Designing a small binder for an archaeal carbonic anhydrase

How can a small protein grip a surface that is partly oily and partly charged? This site on an archaeal carbonic anhydrase is mostly helical, with methionine, isoleucine and valine lying among glutamate, arginine and lysine. A binder has to cover the nonpolar groups while leaving the charged ones with either partners or water.

Target: MSEEKKRLADGNRRFISKHGAELDKHIAGQNPFAAVLTCSDSRVPPELIFDVGIGEIFVVRDAGNIAIDPSEIGSLEYAVEHLRVPLIVVMGHTCCGALNAAENGPGDSSCVGEIVNEIRCCFGESDHLRANVRMQIAHLMERSQAISKAVKDGTLKIMGAVYHLEDGTVEFLN

Starting binder: GNSDETDKKIYKDLGKDLGEYLFFREHAIRVIKENNFSREEGYKFLKAYQDIFGIKLSEEEIKEILDKVEQ

Predicted structure:
């Protein structure tokens, strides 16, 4: 097919060569120690950033690390209710294209425009990057009783974070 | 400075933006109501969540939030 498909297939063969012997360990299930909601930006791969192996974190990604649709929120609910993760990290990043788009104007009626308009909701604050992270945490708490109850009960912590593309550091906000 | 300047310094030293408090208050009220938290559960929620949200609530502010839930 395409050169892009061949590149993925070749990469998968290398992955199997490197990790194939360990895959049986994960067949029975997963036991991640944290769930991470972060941006889909190709420069922000959470498994690499946190230097973890297969099965160690549960990952949800979208443009702008937003939590507005049931699929995003439900994925995090699953991690809390069924996998019993003790930690959710909501991680934004510097040089975020979705934030930049939101700063340049309102979104149109497209699905991308809806993302832009969601991010613009936090623009009453001077620090838009960290305000957006805080806003998405607020959405999780408002839209998921499972998550807000777990926070109330002390079985779940939620942290905001910013990944700095410039030097690779993760700044935890709390 | 007389007492007016001292009062302004005390409020500034508390370090809380009025707009930030009002946003948090309304947000927290919605969470408490949506979950039907009792007053005691609401108190536990506010103590846990203020640290996550990055805000420090006085006991008076917690009381105000919980009282407004009952309105």
């Amino acid at each position: 097919m395409s050169e892009e498909k061949k590149r993925l297939a070749d990469g998968n063969r290398r992955f199997i060569s490197k990790h194939g012997a360990e895959l049986d360990k994960h067949i029975a299930g997963q036991n991640p120690f944290a769930a991470v909601l972060t941006c889909s930006d190709s420069r922000v791969p959470p498994e690499l950033i946190f230097d973890v192996g297969i099965g160690e974190i549960f990952v949800v990604r979208d443009a702008g690390n937003i939590a507005i649709d049931p699929s995003e929120i439900g994925s995090l609910e699953y991690a809390v209710e069924h996998l019993r993760v003790p930690l959710i990290v909501v991680m934004g990043h510097t040089c975020c294209g979705a934030l930049n788009a939101a700063e340049n104007g309102p979104g149109d009626s497209s699905c991308v425009g809806e993302i832009v308009n969601e991010i613009r909701c936090c623009f009453g604050e001077s620090d838009h990057l960290r305000a957006n992270v805080r806003m998405q945490i607020a959405h999780l708490m408002e839209r998921s009783q499972a998550i807000s109850k777990a926070v109330k009960d002390g079985t779940l912590k939620i942290m905001g974070a910013v990944y700095h593309l410039e030097d690779g550091t993760v700044e935890f906000l709390n | 400075g007389n007492s007016d300047e001292t009062d302004k310094k005390i409020y500034k030293d508390l370090g809380k933006d009025l707009g930030e408090y009002l946003f948090f208050r309304e947000h927290a009220i919605r969470v408490i109501k949506e979950n039907n938290f009792s007053r005691e559960e609401g108190y536990k929620f506010l103590k846990a969540y203020q640290d996550i949200f990055g805000i420090k609530l006085s006991e008076e502010e917690i009381k105000e939030i919980l009282d407004k839930v009952e309105q």

The structures and outcomes here are all computed, and none comes from a laboratory measurement. Each mutant is compared with the baseline, the best design up to that point. Swaps are always in the 71-residue binder, and residues numbered above 100 belong to the target.

1. What does lysine in place of Glu34, on helix 2, do? Prediction: binding is improved. The backbone hydrogen bond to target Gln145 stays, and lysine adds one to the backbone of Glu142. A positive side chain probably suits this acidic neighbor better than a negative one. Lys34 joins the baseline.

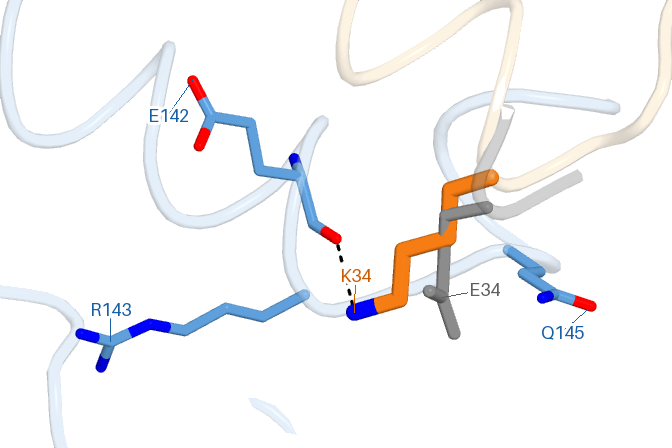
Lys34 near target Glu142, Arg143 and Gln145, with the old side chain gray, the new one orange and target residues blue. Throughout, dashed lines are the polar contacts of just the one model drawn; the text counts only contacts that most of the models share.

2. How does glutamine in place of Glu20, on helix 2, fare? Prediction: binding is essentially unchanged. Glutamate forms a salt bridge with target Arg134 but sits near the like charge of Glu125, whereas glutamine only grazes both. Losing an attraction and a repulsion may cancel out. Glu20 stays.

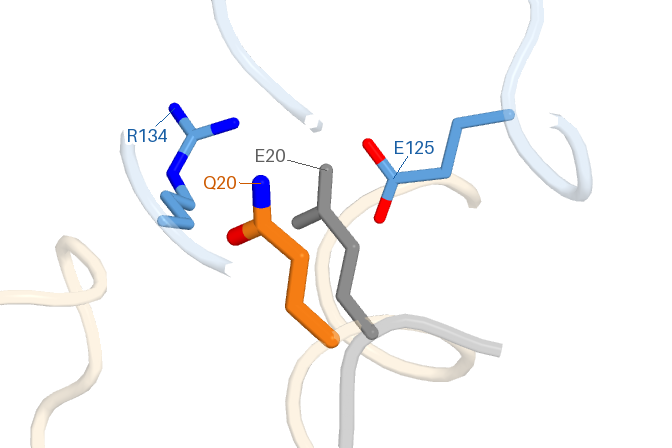
Gln20 with target Glu125 and Arg134.

3. What about leucine in place of Val31 and glutamate in place of Lys34, both on helix 2? Prediction: computed binding goes down. Val31 rests against target Met141 and Glu142, but the mutant has no reliable placement to compare. Undoing the earlier lysine gain probably contributes, so leucine cannot be judged alone.

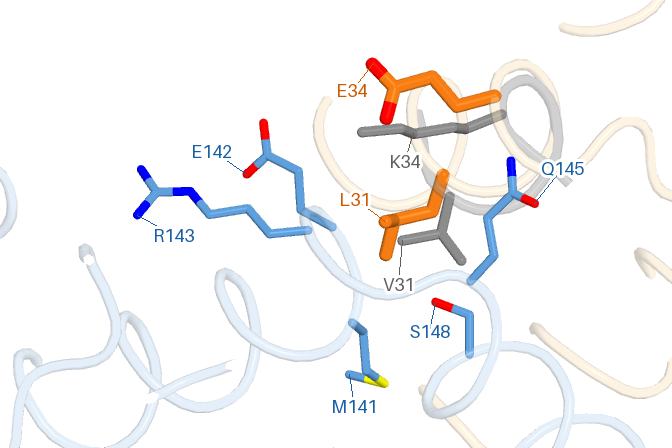
Leu31 and Glu34 with target Met141, Glu142, Arg143, Gln145 and Ser148.

4. Suppose we put tyrosine in place of Arg30, histidine in place of Phe37 and tyrosine in place of Glu41? Prediction: the modelled interface deteriorates sharply, and the binder's position becomes uncertain. In the baseline, Arg30 pairs with target Glu142, Glu41 pairs with Lys152, and Phe37 leans on that same lysine. Removing two salt bridges together is a plausible cause.

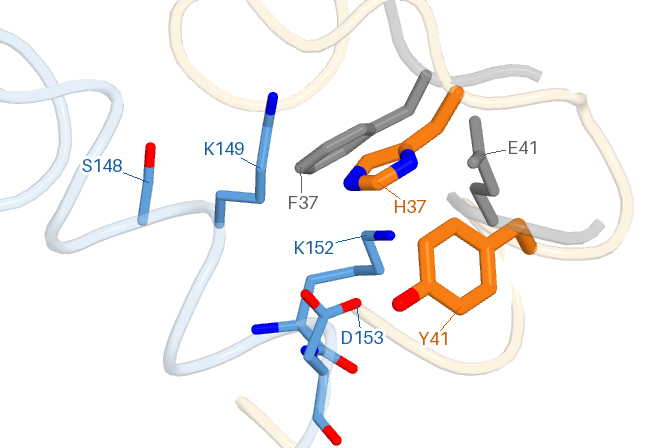
His37 and Tyr41, overlaid on the baseline pose, near target Ser148, Lys149 and Lys152.

5. What follows from threonine in place of Asn35, glutamine in place of Phe45 and leucine in place of Ile52? Prediction: binding is greatly reduced. Asn35 hydrogen-bonds to target Ser148, while on helix 3 Phe45 covers Met141 and Lys152, and Ile52 touches Ile158. No dependable arrangement emerges for the mutant. Polar glutamine may cover methionine poorly, though any of the swaps could be responsible.

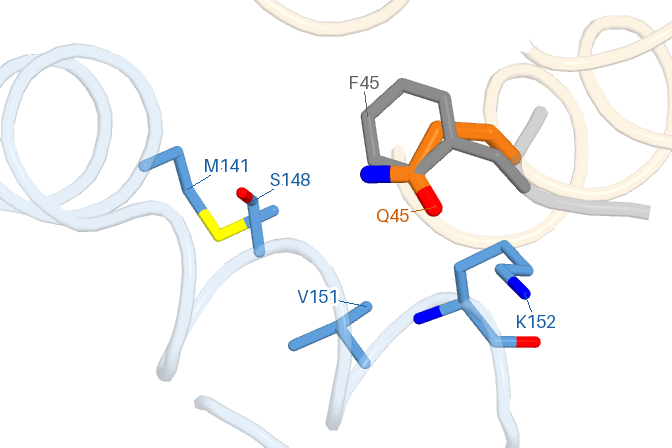
Gln45, overlaid on the baseline pose, with target Met141, Ser148, Val151 and Lys152.

6. And glutamate in place of Arg30, histidine in place of Phe45 and tyrosine in place of Asp51? Prediction: the effect is strongly negative, with no trustworthy docking. Glutamate would put a like charge by target Glu142, and histidine offers Met141 a smaller, more polar ring. Both seem likelier causes than the change at Asp51, which only brushes Asn174.

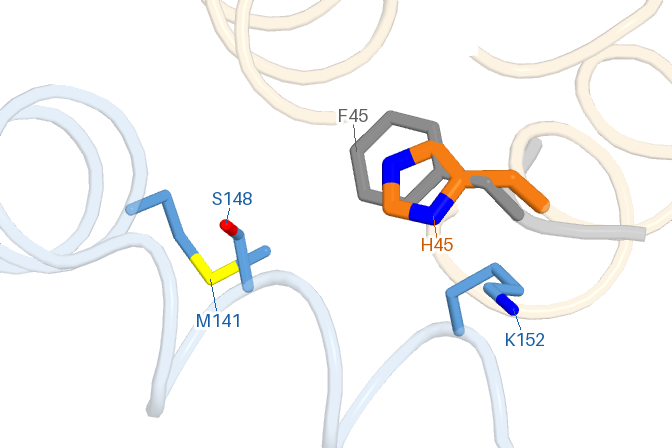
His45, overlaid on the baseline pose, with target Met141, Ser148 and Lys152.

7. What happens with alanine in place of Glu20 and methionine in place of Ala48? Prediction: binding is reduced, and the model cannot place the binder with confidence. Alanine gives up the salt bridge to target Arg134, although glutamine did so at no evident cost. Ala48, on helix 3, just reaches Val151, and a longer side chain may crowd that spot.

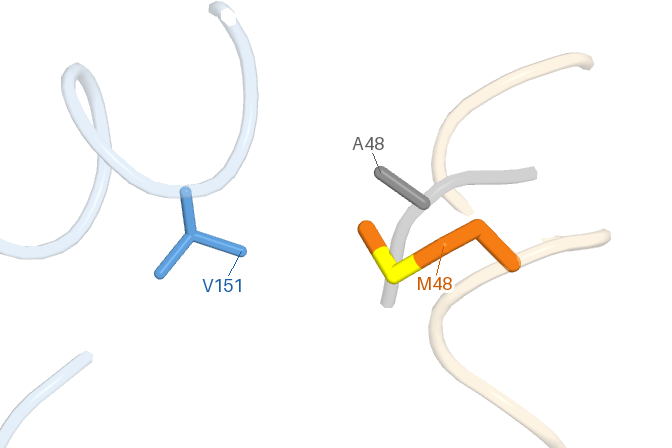
Met48 beside target Val151.

8. How about arginine in place of Lys16 and tryptophan in place of Ala48? Prediction: computed binding goes down steeply, leaving the pose unresolved. Lys16, in a loop, hardly meets target Glu125, and arginine keeps its charge. That makes the bulky ring near Val151 the main suspect, consistent with limited room at position 48.

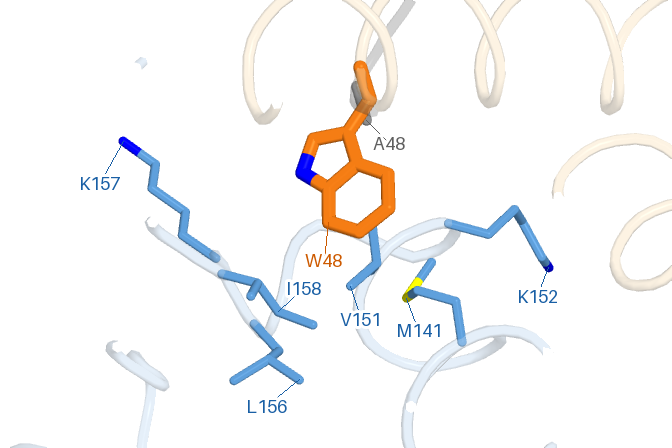
Trp48, overlaid on the baseline pose, near target Met141, Val151, Lys152 and Ile158.

9. What comes of arginine in place of Lys16, valine in place of Phe23 and asparagine in place of Phe53? Prediction: the effect is negative. Phe23 lies against target Met135 and Phe53 against Arg134. The mutant's contacts are uncertain, but shrinking both rings presumably leaves less surface covered.

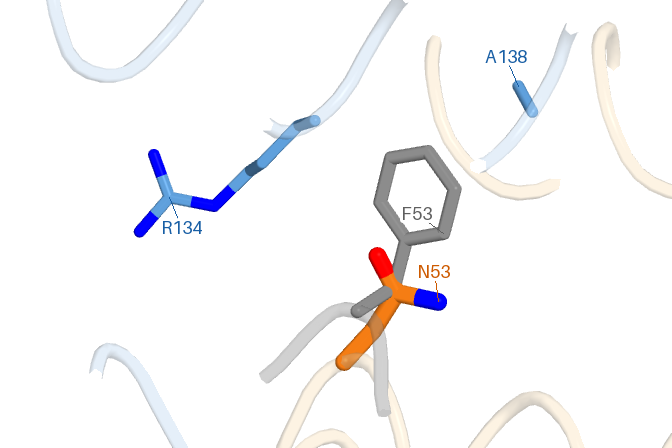
Asn53 with target Arg134 and Ala138.

10. What does leucine in place of Phe37 do on its own? Prediction: binding is greatly reduced, with no convincing pose. Phe37 sits in the loop between helices 2 and 3, against target Lys152. Leucine is also nonpolar, so the loss suggests that a flat aromatic face suits the lysine's long chain better than a branched one.

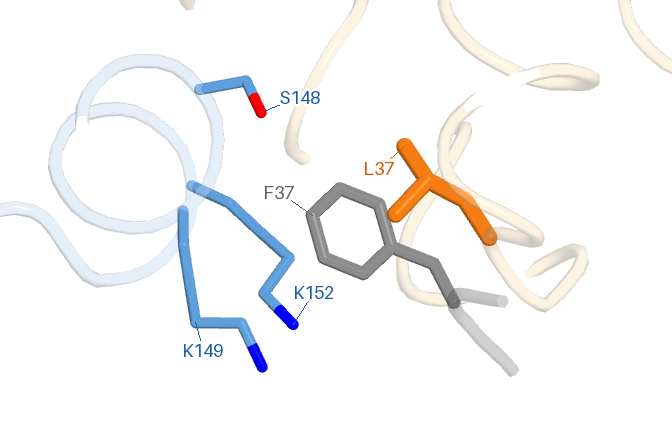
Leu37 with target Ser148, Lys149 and Lys152.

11. And aspartate in place of Phe37? Prediction: the modelled interface deteriorates. Aspartate forms a salt bridge with target Lys152, but the binder shifts. Some contacts appear, including Ile52 on Met141, while Arg30, Val31 and Asn35 lose packing on Glu142, Met141 and Gln145, respectively. Charge pairing apparently does not make up for the ring.

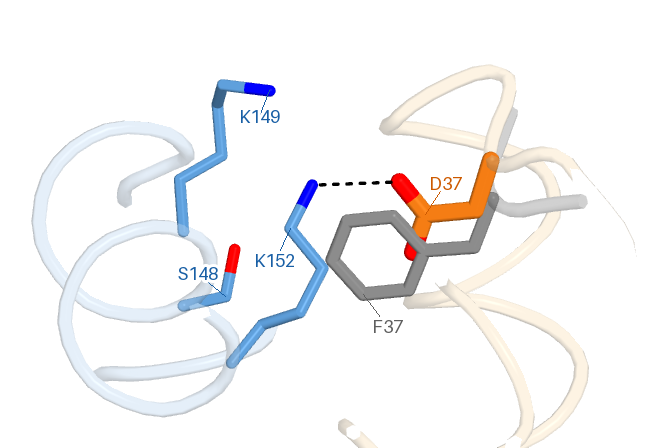
Asp37 with target Ser148, Lys149 and Lys152.

12. What about lysine in place of Arg30 and tryptophan in place of Phe37? Prediction: computed binding goes up. Lys30 keeps the salt bridge to target Glu142, while Trp37 spreads beyond Lys152 to Ser148 and Lys149. Phe45, Ile52 and Phe53 also gain nonpolar contacts, though His27 loses its packing on Glu142. The broader ring is the likelier contributor, but it is not tested alone. Both swaps carry forward.

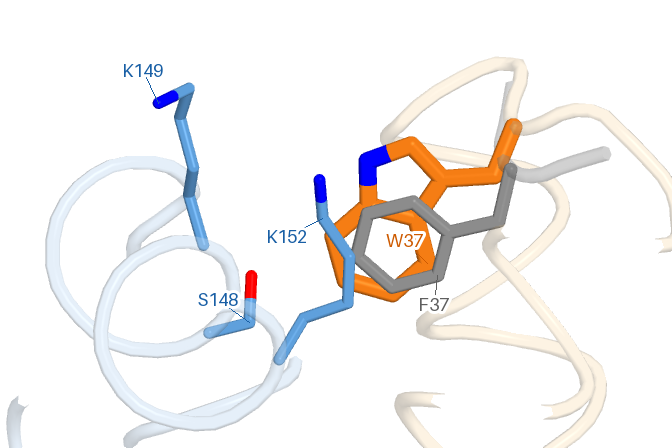
Trp37 with target Ser148, Lys149 and Lys152.

13. Suppose we put proline in place of Gly19, arginine in place of Lys30 and glutamate in place of Asp51? Prediction: the effect is positive. Position 19 has no lasting target contact either way, Arg30 retains the Glu142 salt bridge, and Glu51 loses a backbone hydrogen bond to Asn174. His27 packs against Glu142 again, but these contacts do not clearly explain the gain. All three enter the baseline.

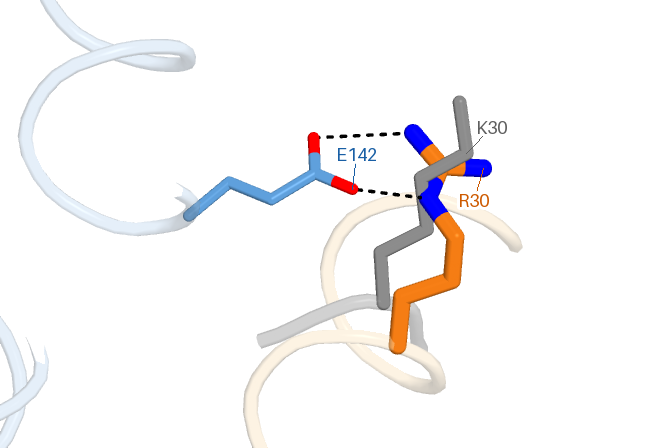
Arg30 with target Glu142.

14. What follows from phenylalanine in place of Lys34, glutamate in place of Lys44 and tyrosine in place of Phe45? Prediction: binding is reduced. Phe34 touches the target from Glu142 to Gln145 but lacks lysine's hydrogen bond to the Glu142 backbone. Glu44 settles against Lys152, Tyr45 keeps phenylalanine's partners, and Tyr49 loses Met141. Wider contact at position 34 may be a poor trade for its charge.

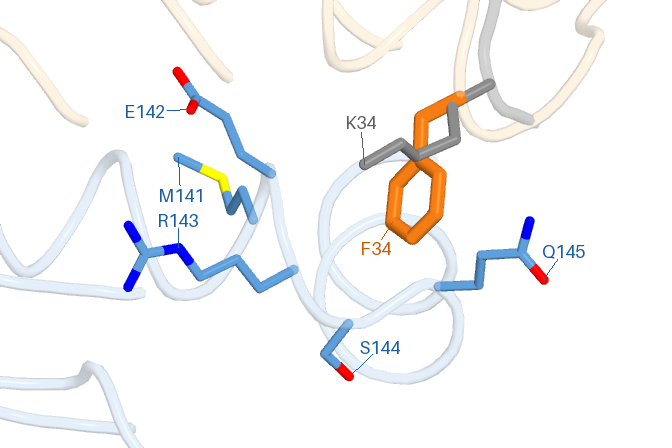
Phe34 with target Met141, Glu142, Arg143, Ser144 and Gln145.

15. How does methionine in place of Phe53, on helix 3, fare? Prediction: the effect is roughly neutral. Methionine covers the same target residues, Arg134, Ile137, Ala138 and Met141, although a backbone hydrogen bond and Phe24's contact with Arg134 disappear. Nonpolar bulk seems sufficient here, even without a ring. The baseline keeps Phe53.

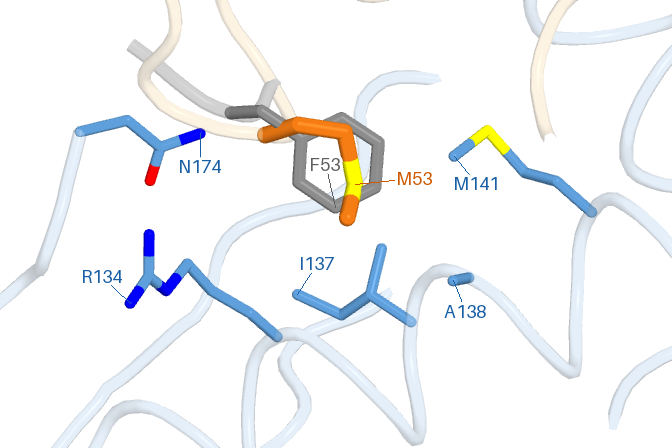
Met53 with target Arg134, Ile137, Ala138, Met141 and Asn174.

16. What does tryptophan in place of Glu41, on helix 3, do? Prediction: computed binding goes down. Tryptophan still lies against target Lys152 but cannot form the salt bridge, and added packing by Arg30, Val31 and Lys44 does not compensate. With Trp37 already beside it, this lysine probably gains more from an opposite charge.

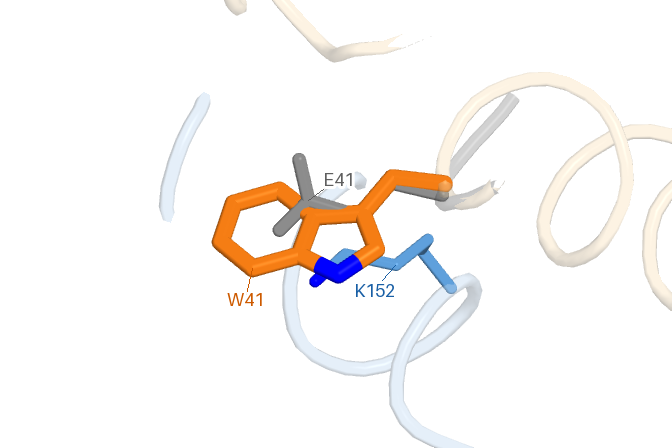
Trp41 with target Lys152.

17. And arginine in place of Glu51 with glycine in place of Phe53? Prediction: the modelled interface deteriorates severely. Position 51 remains at the fringe, near target Asn174. Glycine gives up the packing on Arg134, Ile137, Ala138 and Met141, and Phe24 and His27 lose contacts too. Uncovering that patch is the probable cause, and glycine may also loosen the helix.

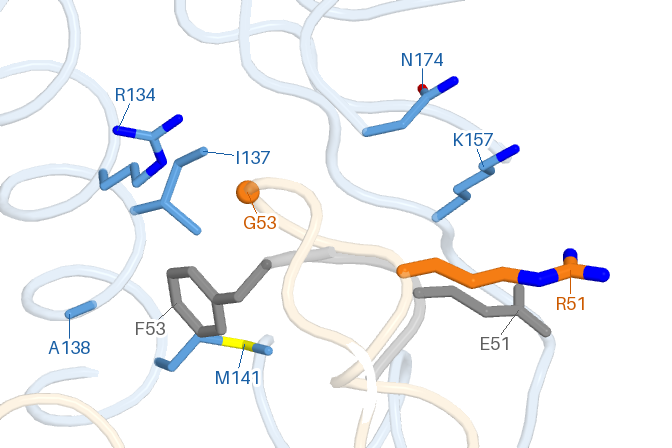
Gly53 and Arg51 near target Arg134, Ile137, Ala138, Met141 and Asn174.

18. What happens with alanine in place of Lys8, asparagine in place of His27 and leucine in place of Ile55? Prediction: binding is improved. Asn27, on helix 2, keeps the hydrogen bond to the backbone of target Ala138 and trades packing on Met141 and Glu142 for a hydrogen bond to Glu142. Phe24, Arg30 and Val31 gain contacts, perhaps because the smaller side chain lets the helix settle. Ala8 and Leu55 make no consistent target contact but could act through the fold. All three are kept.

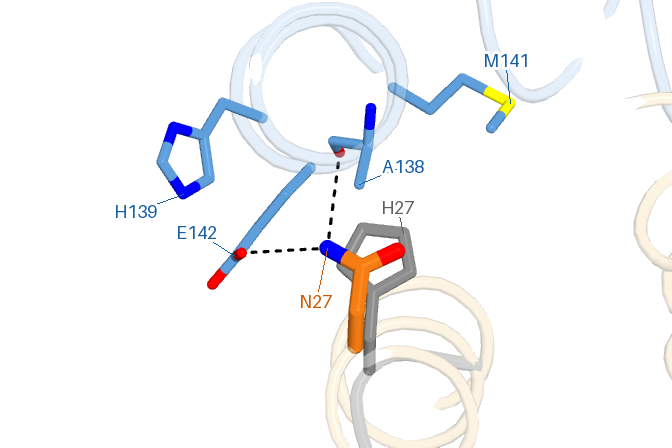
Asn27 with target Ala138, His139, Met141 and Glu142.

This last mutant is the best design overall, with a confidently modelled interface and predicted binding far better than the starting binder's.

Final binder: GNSDETDAKIYKDLGKDLPEYLFFRENAIRVIKKNNWSREEGYKFLKAYQEIFGLKLSEEEIKEILDKVEQ

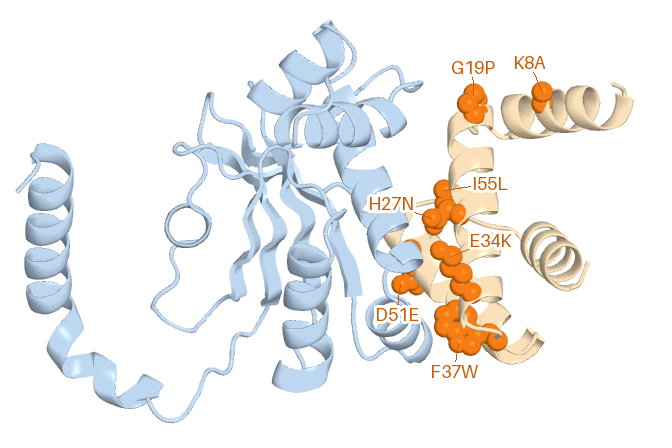
The final complex, with the target pale blue, the binder pale orange and side chains that differ from the start as orange spheres.

So what does this target want? The predictions favor nonpolar cover around target Met141 from binder Val31, Phe45, Tyr49, Ile52 and a large residue at 53, either phenylalanine or methionine. Phe23 and Phe24 extend that cover to Met135, Arg134 and Ala138. Around target Glu142, they favor positive side chains at 30 and 34 and a compact hydrogen-bonding one at 27, with Asn35 reaching Ser148 nearby. Target Lys152 is best served by a broad aromatic ring at 37 together with glutamate at 41.

Single swaps argue against leucine or aspartate at 37, glutamate at 34 and tryptophan at 41. Less certainly, because the swaps come in groups, the predictions disfavor losing the positive charge at 30, polar replacements at 45, bulk at 48 and small side chains at 53.